Target, proteasome assembly chaperone 3 from Coccinellidae: MENLNSVVSSLQSNQDSSFSNITTFAAKIGDNVTDIVVINFSNQDLLLITQYMKVANLYKVEIDNPDTQLNISDTVYSVSHVSGSESYEALAAIRFLAEKLNLQKTTYVFLDLKTYERSVVTEIIETISEKVKGNDGISKKN

Starting design, a 90-residue minibinder: DEEENEDKLMSKEEARELAEDLFVAFVSMVKNRKILEEDDEEKFEELEEKLKSQADTFLSQIEAIAKDGGVTAKEFEEVLKKFAELIEEL

The predicted pose of the binder on its target:
Amino acid sequence: MENLNSVVSSLQSNQDSSFSNITTFAAKIGDNVTDIVVINFSNQDLLLITQYMKVANLYKVEIDNPDTQLNISDTVYSVSHVSGSESYEALAAIRFLAEKLNLQKTTYVFLDLKTYERSVVTEIIETISEKVKGNDGISKKN
Amino acid sequence: DEEENEDKLMSKEEARELAEDLFVAFVSMVKNRKILEEDDEEKFEELEEKLKSQADTFLSQIEAIAKDGGVTAKEFEEVLKKFAELIEEL
């Protein structure tokens, strides 16, 4: 179910000439400017989060059995490293992000943070939710 | 599943859009920084120009990957790796 507030928020992203499937913004999280990009494709999404103006470390999030009718809260995510330098801190952050954003598709994540403190990751998650929530989702018809 | 070599995640046209979307997104990111960091405006203008100068090369790489009519999941990952390499050189 869409609502007007969500559509207006998307339009206010300063992306008047941008494609509707792309959301970009910057936010100061803690002391660090954080650049965030969300690109929606048909079968998957791309999420790019960087505090370095660089994208080096790529991970993949998959839903490890979408047949979860018994336990909705038991969505299982498989997080794997695709390219760059693997980090346990990044893997943990991506799993946390997947759960809190309730990712519904395979999602590729570029994640390059200066710190992986839970408060920083939480603030990033909240910022993404706020900027994208209006069109989150799978509210597409069939 | 008799077309094993045709497990395409996206069509050739969608692959071009992928390349354009990645480029547009990163340019937008640079422009956002230019606005936030007024004292470094010239730095971000140079970054934007360098990024633009790489656009044709990147598009050619994506077209080569999609040469056989689209992009598989593995090829999509290759596109993302090429993008990361491009950004690393800026």

The site centred on the target's strands, where I22, V37, I39, L46, L58 and F110 offered a hydrophobic surface, flanked by loop residues F41, M53 and V55 and by charged D35 and K60. The starting binder engaged it mainly through helices 1 and 3. All structures and binding outcomes here were computed, not measured. Each variant was compared with the baseline, the best design up to that point.

## Variant 1: A84F and L90Y

When A84F and L90Y were introduced, the predicted complex was far weaker, and both were dropped. The model could not place the binder reliably. Binder A84 had nestled against target V55 and F110, where a phenyl ring probably lacked room, whereas L90 had made no lasting contact.

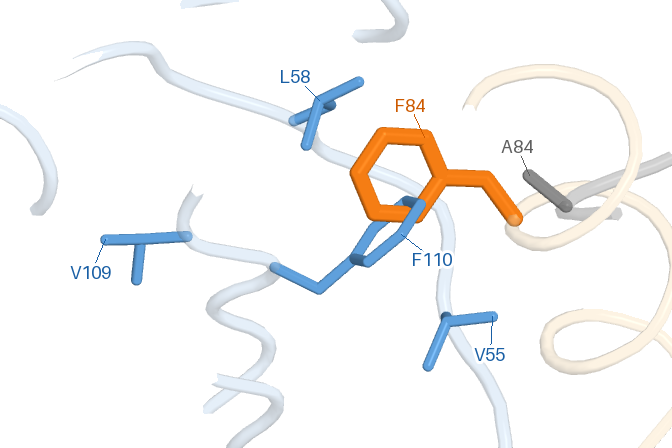
A84F on the earlier pose near target V55, L58 and F110, with the old side chain gray, the new one orange and target residues blue. These views use one predicted model apiece and draw its polar contacts as dashes; the text follows the consensus of the predictions, so the two can differ.

## Variant 2: L9I and R33N

By the model's reckoning, the L9I and R33N variant bound about as well as the baseline, which stayed. Binder I9 retained the backbone hydrogen bond to target N43. Binder N33 gave up target V33 and replaced arginine's salt bridge to target D35 with a hydrogen bond, suggesting that the charge was dispensable.

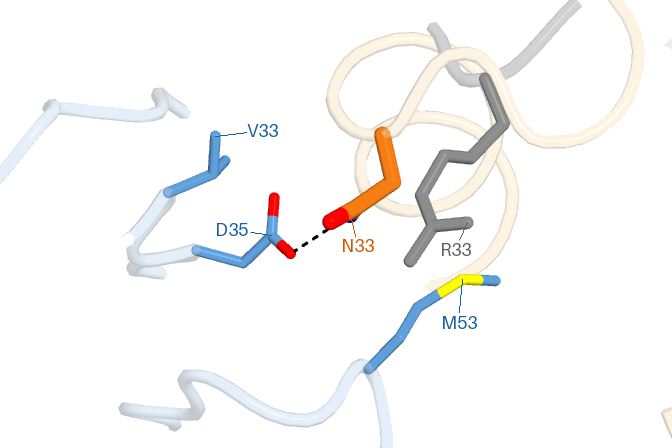
R33N beside target V33, D35 and M53, with the old binder laid onto the new pose.

## Variant 3: A25N and R33F

Predicted binding with A25N and R33F worsened sharply, and neither was kept. No dependable pose emerged. Asparagine may have been too large and polar where binder A25 had met target V37, and phenylalanine could not hydrogen-bond to target D35.

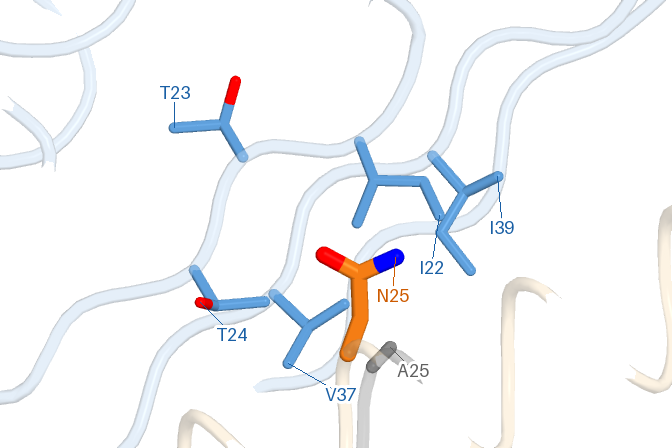
A25N on the earlier pose, near target I22, T24, V37 and I39.

## Variant 4: D21N and E77Q

The expected effect of D21N and E77Q on affinity was detrimental, so the baseline stood. Binder residue 21 switched its hydrogen bond from target N21 to S20 and lost target I39. Binder Q77 still touched target V82 and Y108 but, being neutral, lost the salt bridge to target K60. Either change could have been responsible.

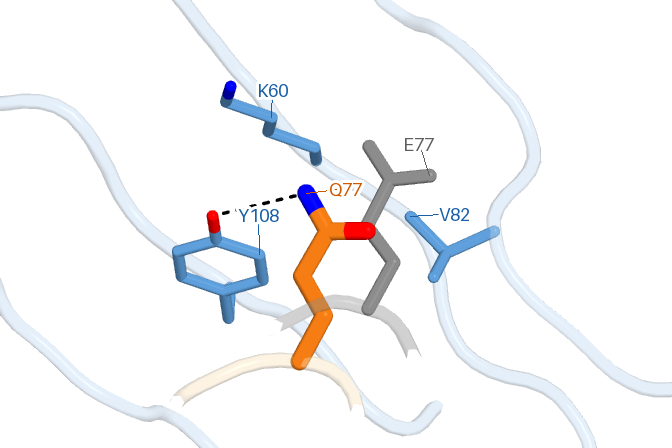
E77Q beside target K60, V82 and Y108.

## Variant 5: A73D and F83I

With A73D and F83I in place, the modelled complex was weaker, and both were discarded. Binder D73 only grazed target K60 and Y108, adding little over alanine. Binder F83 had rested on target V55, which the shorter isoleucine no longer reached steadily, a plausible cost.

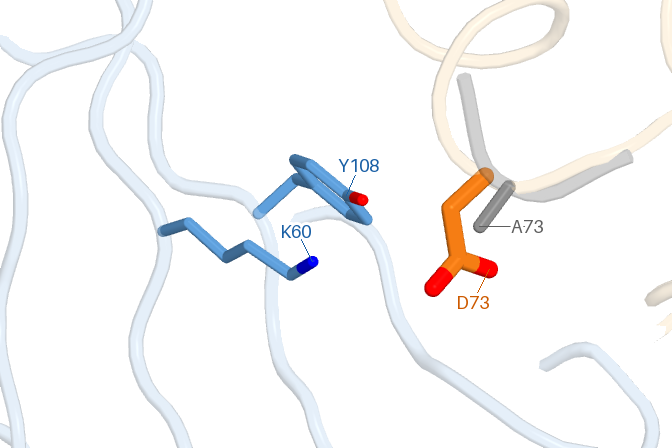
A73D near target K60 and Y108.

## Variant 6: A25G and F26K

The model rated the A25G and F26K variant a stronger binder, and it became the baseline. Binder G25 only brushed target V37, where alanine had made firm contact. Binder F26 had scarcely reached target M53, but lysine hydrogen-bonded to its backbone. Elsewhere, binder L22 gained target L48, and binder E14 bonded to target S42. Glycine may have let the helix settle closer, though the two mutations were not separated.

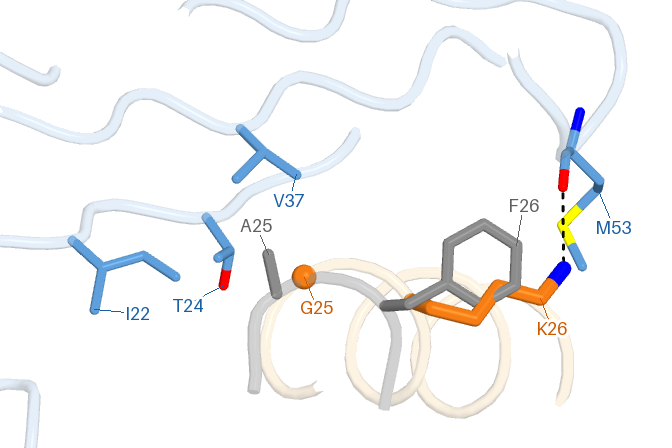
A25G and F26K with target I22, T24, V37 and M53, the old binder laid onto the new pose.

## Variant 7: M10Q and E17M

Computed binding with M10Q and E17M worsened, and the pair was set aside. Binder M10 had leaned on target F41, a contact the polar glutamine lost. Binder E17 had touched target F19 and hydrogen-bonded to S20, and methionine did neither. The pose shifted, suggesting that these residues had helped anchor the start of helix 1.

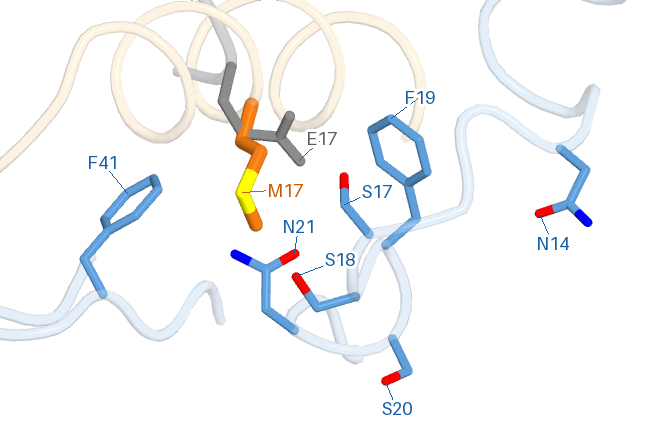
E17M near target S17, S18, F19 and S20.

## Variant 8: E20M and L22Y

The predicted effect of E20M and L22Y was strongly detrimental, and neither was retained. Binder E20 had touched target L11, and binder L22 had met target L48. Tyrosine may have crowded that hydrophobic surface, but without a trustworthy pose this remained a guess.

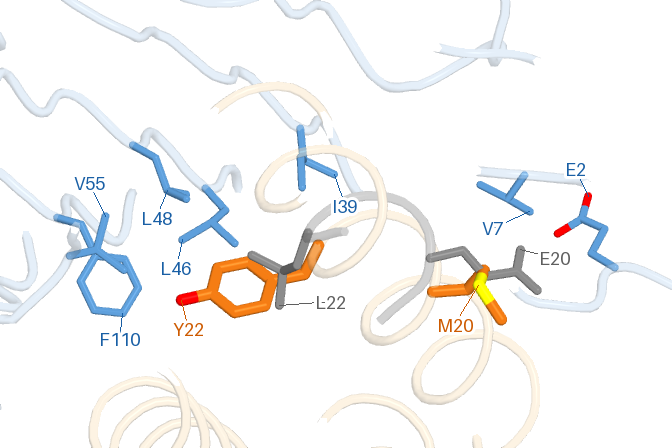
L22Y and E20M near target V7, I39, L46 and L48.

## Variant 9: D39I and E48L

When D39I and E48L were introduced, the predicted complex was tighter, and both joined the baseline. Binder residue 39 had no stable target contact before or after, and binder L48 merely grazed target V8, so direct contacts explained little. Replacing acids with hydrophobic side chains may have favored nearby packing, and binder V30 did gain target M53.

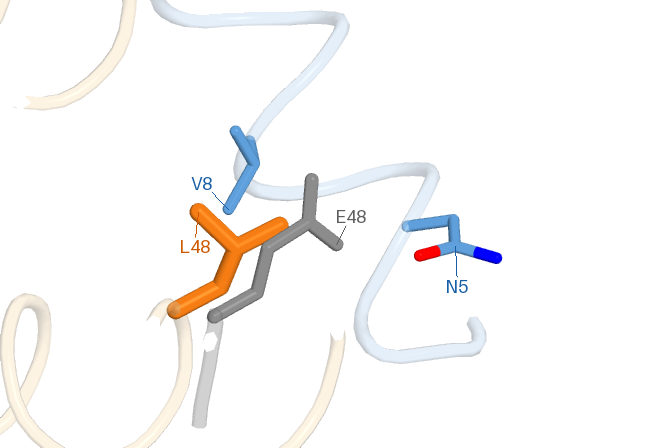
E48L near target N5 and V8.

## Variant 10: L48M and F83L

By the model's reckoning, the L48M and F83L variant bound far more weakly, leaving the baseline unchanged. Binder residue 48 traded a glancing contact with target V8 for one with L4, and binder L83 still met target V55. These modest changes hardly explained the drop, although binder E14 also lost its hold on target F41 and S42.

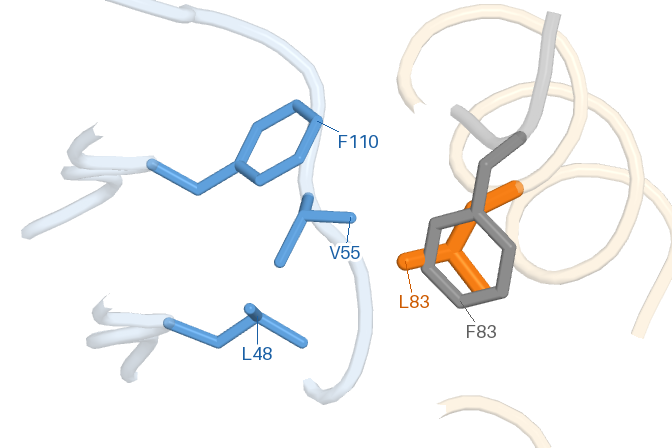
F83L beside target L48, V55 and F110.

## Variant 11: L22F and E77A

Modelled binding with L22F and E77A worsened greatly, and both were dropped. The binder's position became uncertain. Phenylalanine added bulk where binder L22 had skimmed target I39 and L46, while alanine removed the side chain that had engaged target K60, V82 and Y108.

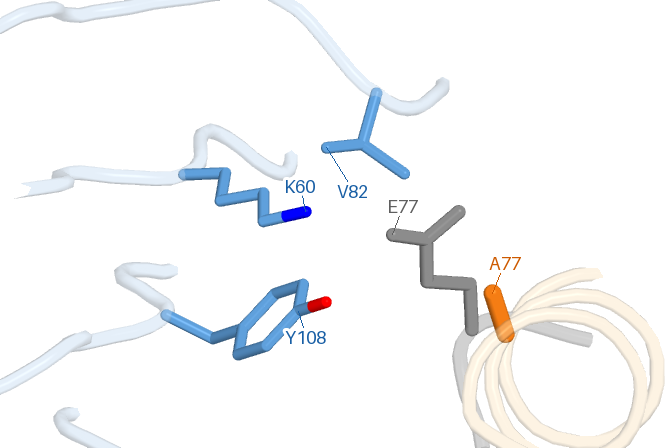
E77A on the earlier pose, near target K60, V82 and Y108.

## Variant 12: E49M and E77V

Essentially no effect on affinity was expected from E49M and E77V, and the baseline stayed. Binder residue 49 remained clear of the target. In a shifted pose, binder V77 kept target V82 but lost the bonds to K60 and Y108. Those bonds therefore seemed dispensable, which cast more suspicion on D21N and L22F in variants 4 and 11.

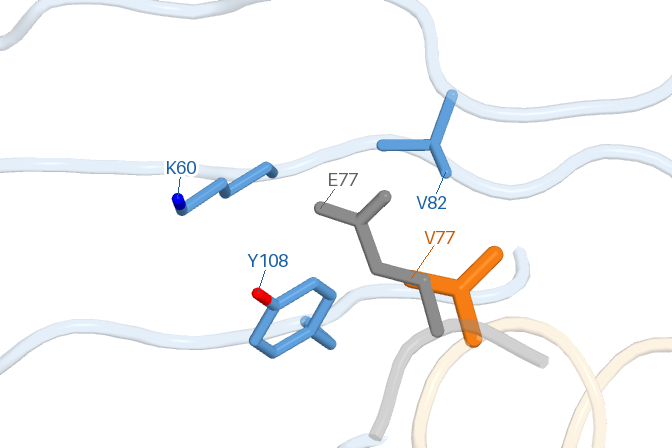
E77V beside target K60, V82 and Y108.

## Variant 13: L22W and R33H

With L22W and R33H, the computed complex was much weaker, and neither was adopted. Binder H33 hydrogen-bonded to target D35 in place of the salt bridge, an exchange tolerated in variant 2. Binder W22 reached target L48, but binder V30 and F83 lost target M53 and V55. The bulky ring may have pried neighboring contacts apart.

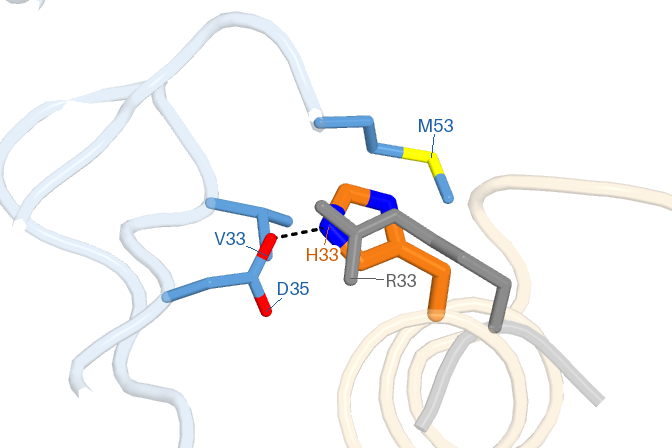
R33H beside target V33, D35 and M53.

## Variant 14: D21Y and R33N

The model judged the D21Y and R33N variant a stronger binder, making it the baseline. Binder Y21 gave up the hydrogen bond to target N21 but spread across target F19, N21, I22, I39 and F41, a largely hydrophobic patch suited to an aromatic ring. Binder N33 again hydrogen-bonded to target D35. Since R33N had appeared in a neutral variant, tyrosine was the likelier source of the gain.

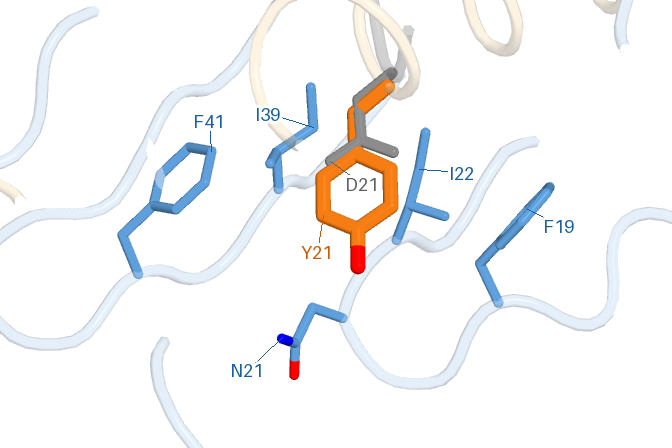
D21Y among target F19, N21, I22, I39 and F41.

## Variant 15: L47K and A84I

Predicted binding with L47K and A84I worsened steeply, and both were discarded. Binder residue 47 lost its faint contact with target M53. Binder I84 kept target F110 but met A56 instead of V55, and binder M29 and N33 lost target L48 and D35. As in variant 1, extra bulk at position 84 may have unseated the binder.

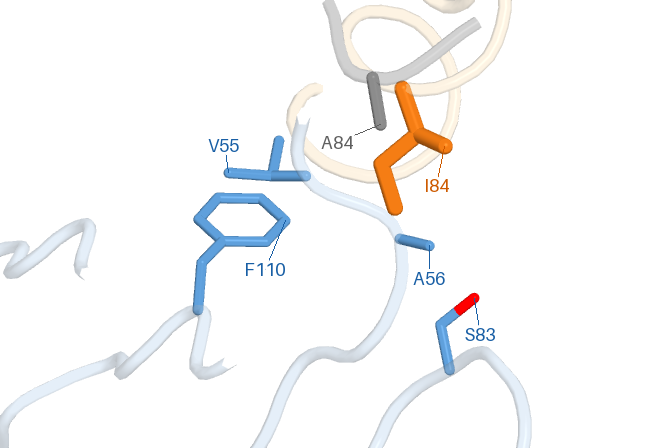
A84I near target V55, A56, S83 and F110.

## Variant 16: V27A and A73K

The expected effect of V27A and A73K was detrimental, so the baseline stood. Binder V27 had fitted against target V8 and L11, whereas alanine only brushed L11. Binder K73 formed a salt bridge with target E62 but sat near the like-charged K60. Lost packing, repulsion or both could have been responsible.

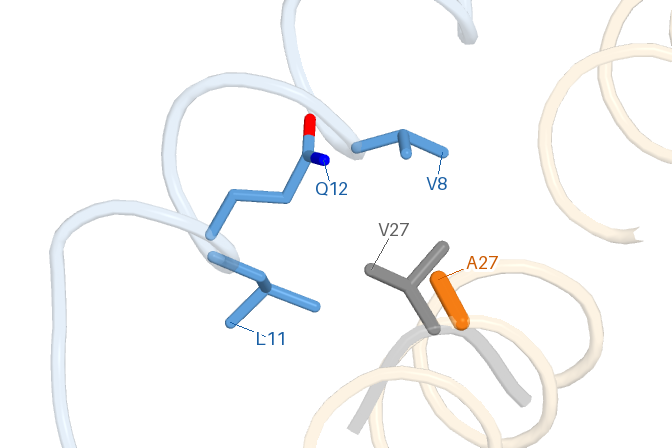
V27A beside target V8, L11 and Q12.

## What the target wanted

The best design was variant 14, carrying D21Y, A25G, F26K, R33N, D39I and E48L. It was predicted to bind far better than the start, with a confidently modelled interface.

Final design: DEEENEDKLMSKEEARELAEYLFVGKVSMVKNNKILEEIDEEKFEELLEKLKSQADTFLSQIEAIAKDGGVTAKEFEEVLKKFAELIEEL

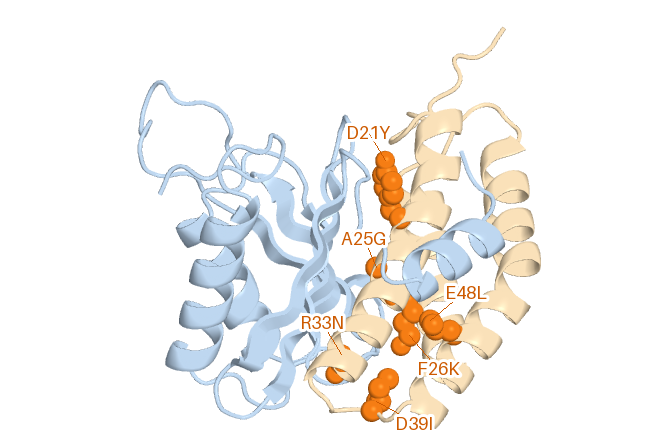
The whole final complex, target pale blue and binder pale orange, with side chains that differ from the start as orange spheres.

The predictions favored hydrophobic coverage with closely matched side-chain sizes, though paired mutations left individual assignments tentative. In binder helix 1, they favored an aromatic at 21 for the patch around target F19 and F41, leucine at 22, a tiny residue at 25, and valine at 27 against target V8 and L11. Useful polar partners appeared to be lysine at binder 26 for the target M53 backbone and a hydrogen-bond donor at 33 for target D35.

Binder M10 and E14 held target F41 and S42. Hydrophobic residues were favored at binder 39 and 48, which in the final model met target M53 and Q12. In helix 3, binder F76, L80, F83 and A84 together covered target Y108, F110, L46, L58 and V55, although F76 and L80 were never varied.

The predictions argued against aromatics at binder 22, anything larger than alanine at 25 or 84, smaller side chains at 27 or 83, and either charge at 73. The salt bridges from binder 33 and 77 appeared optional.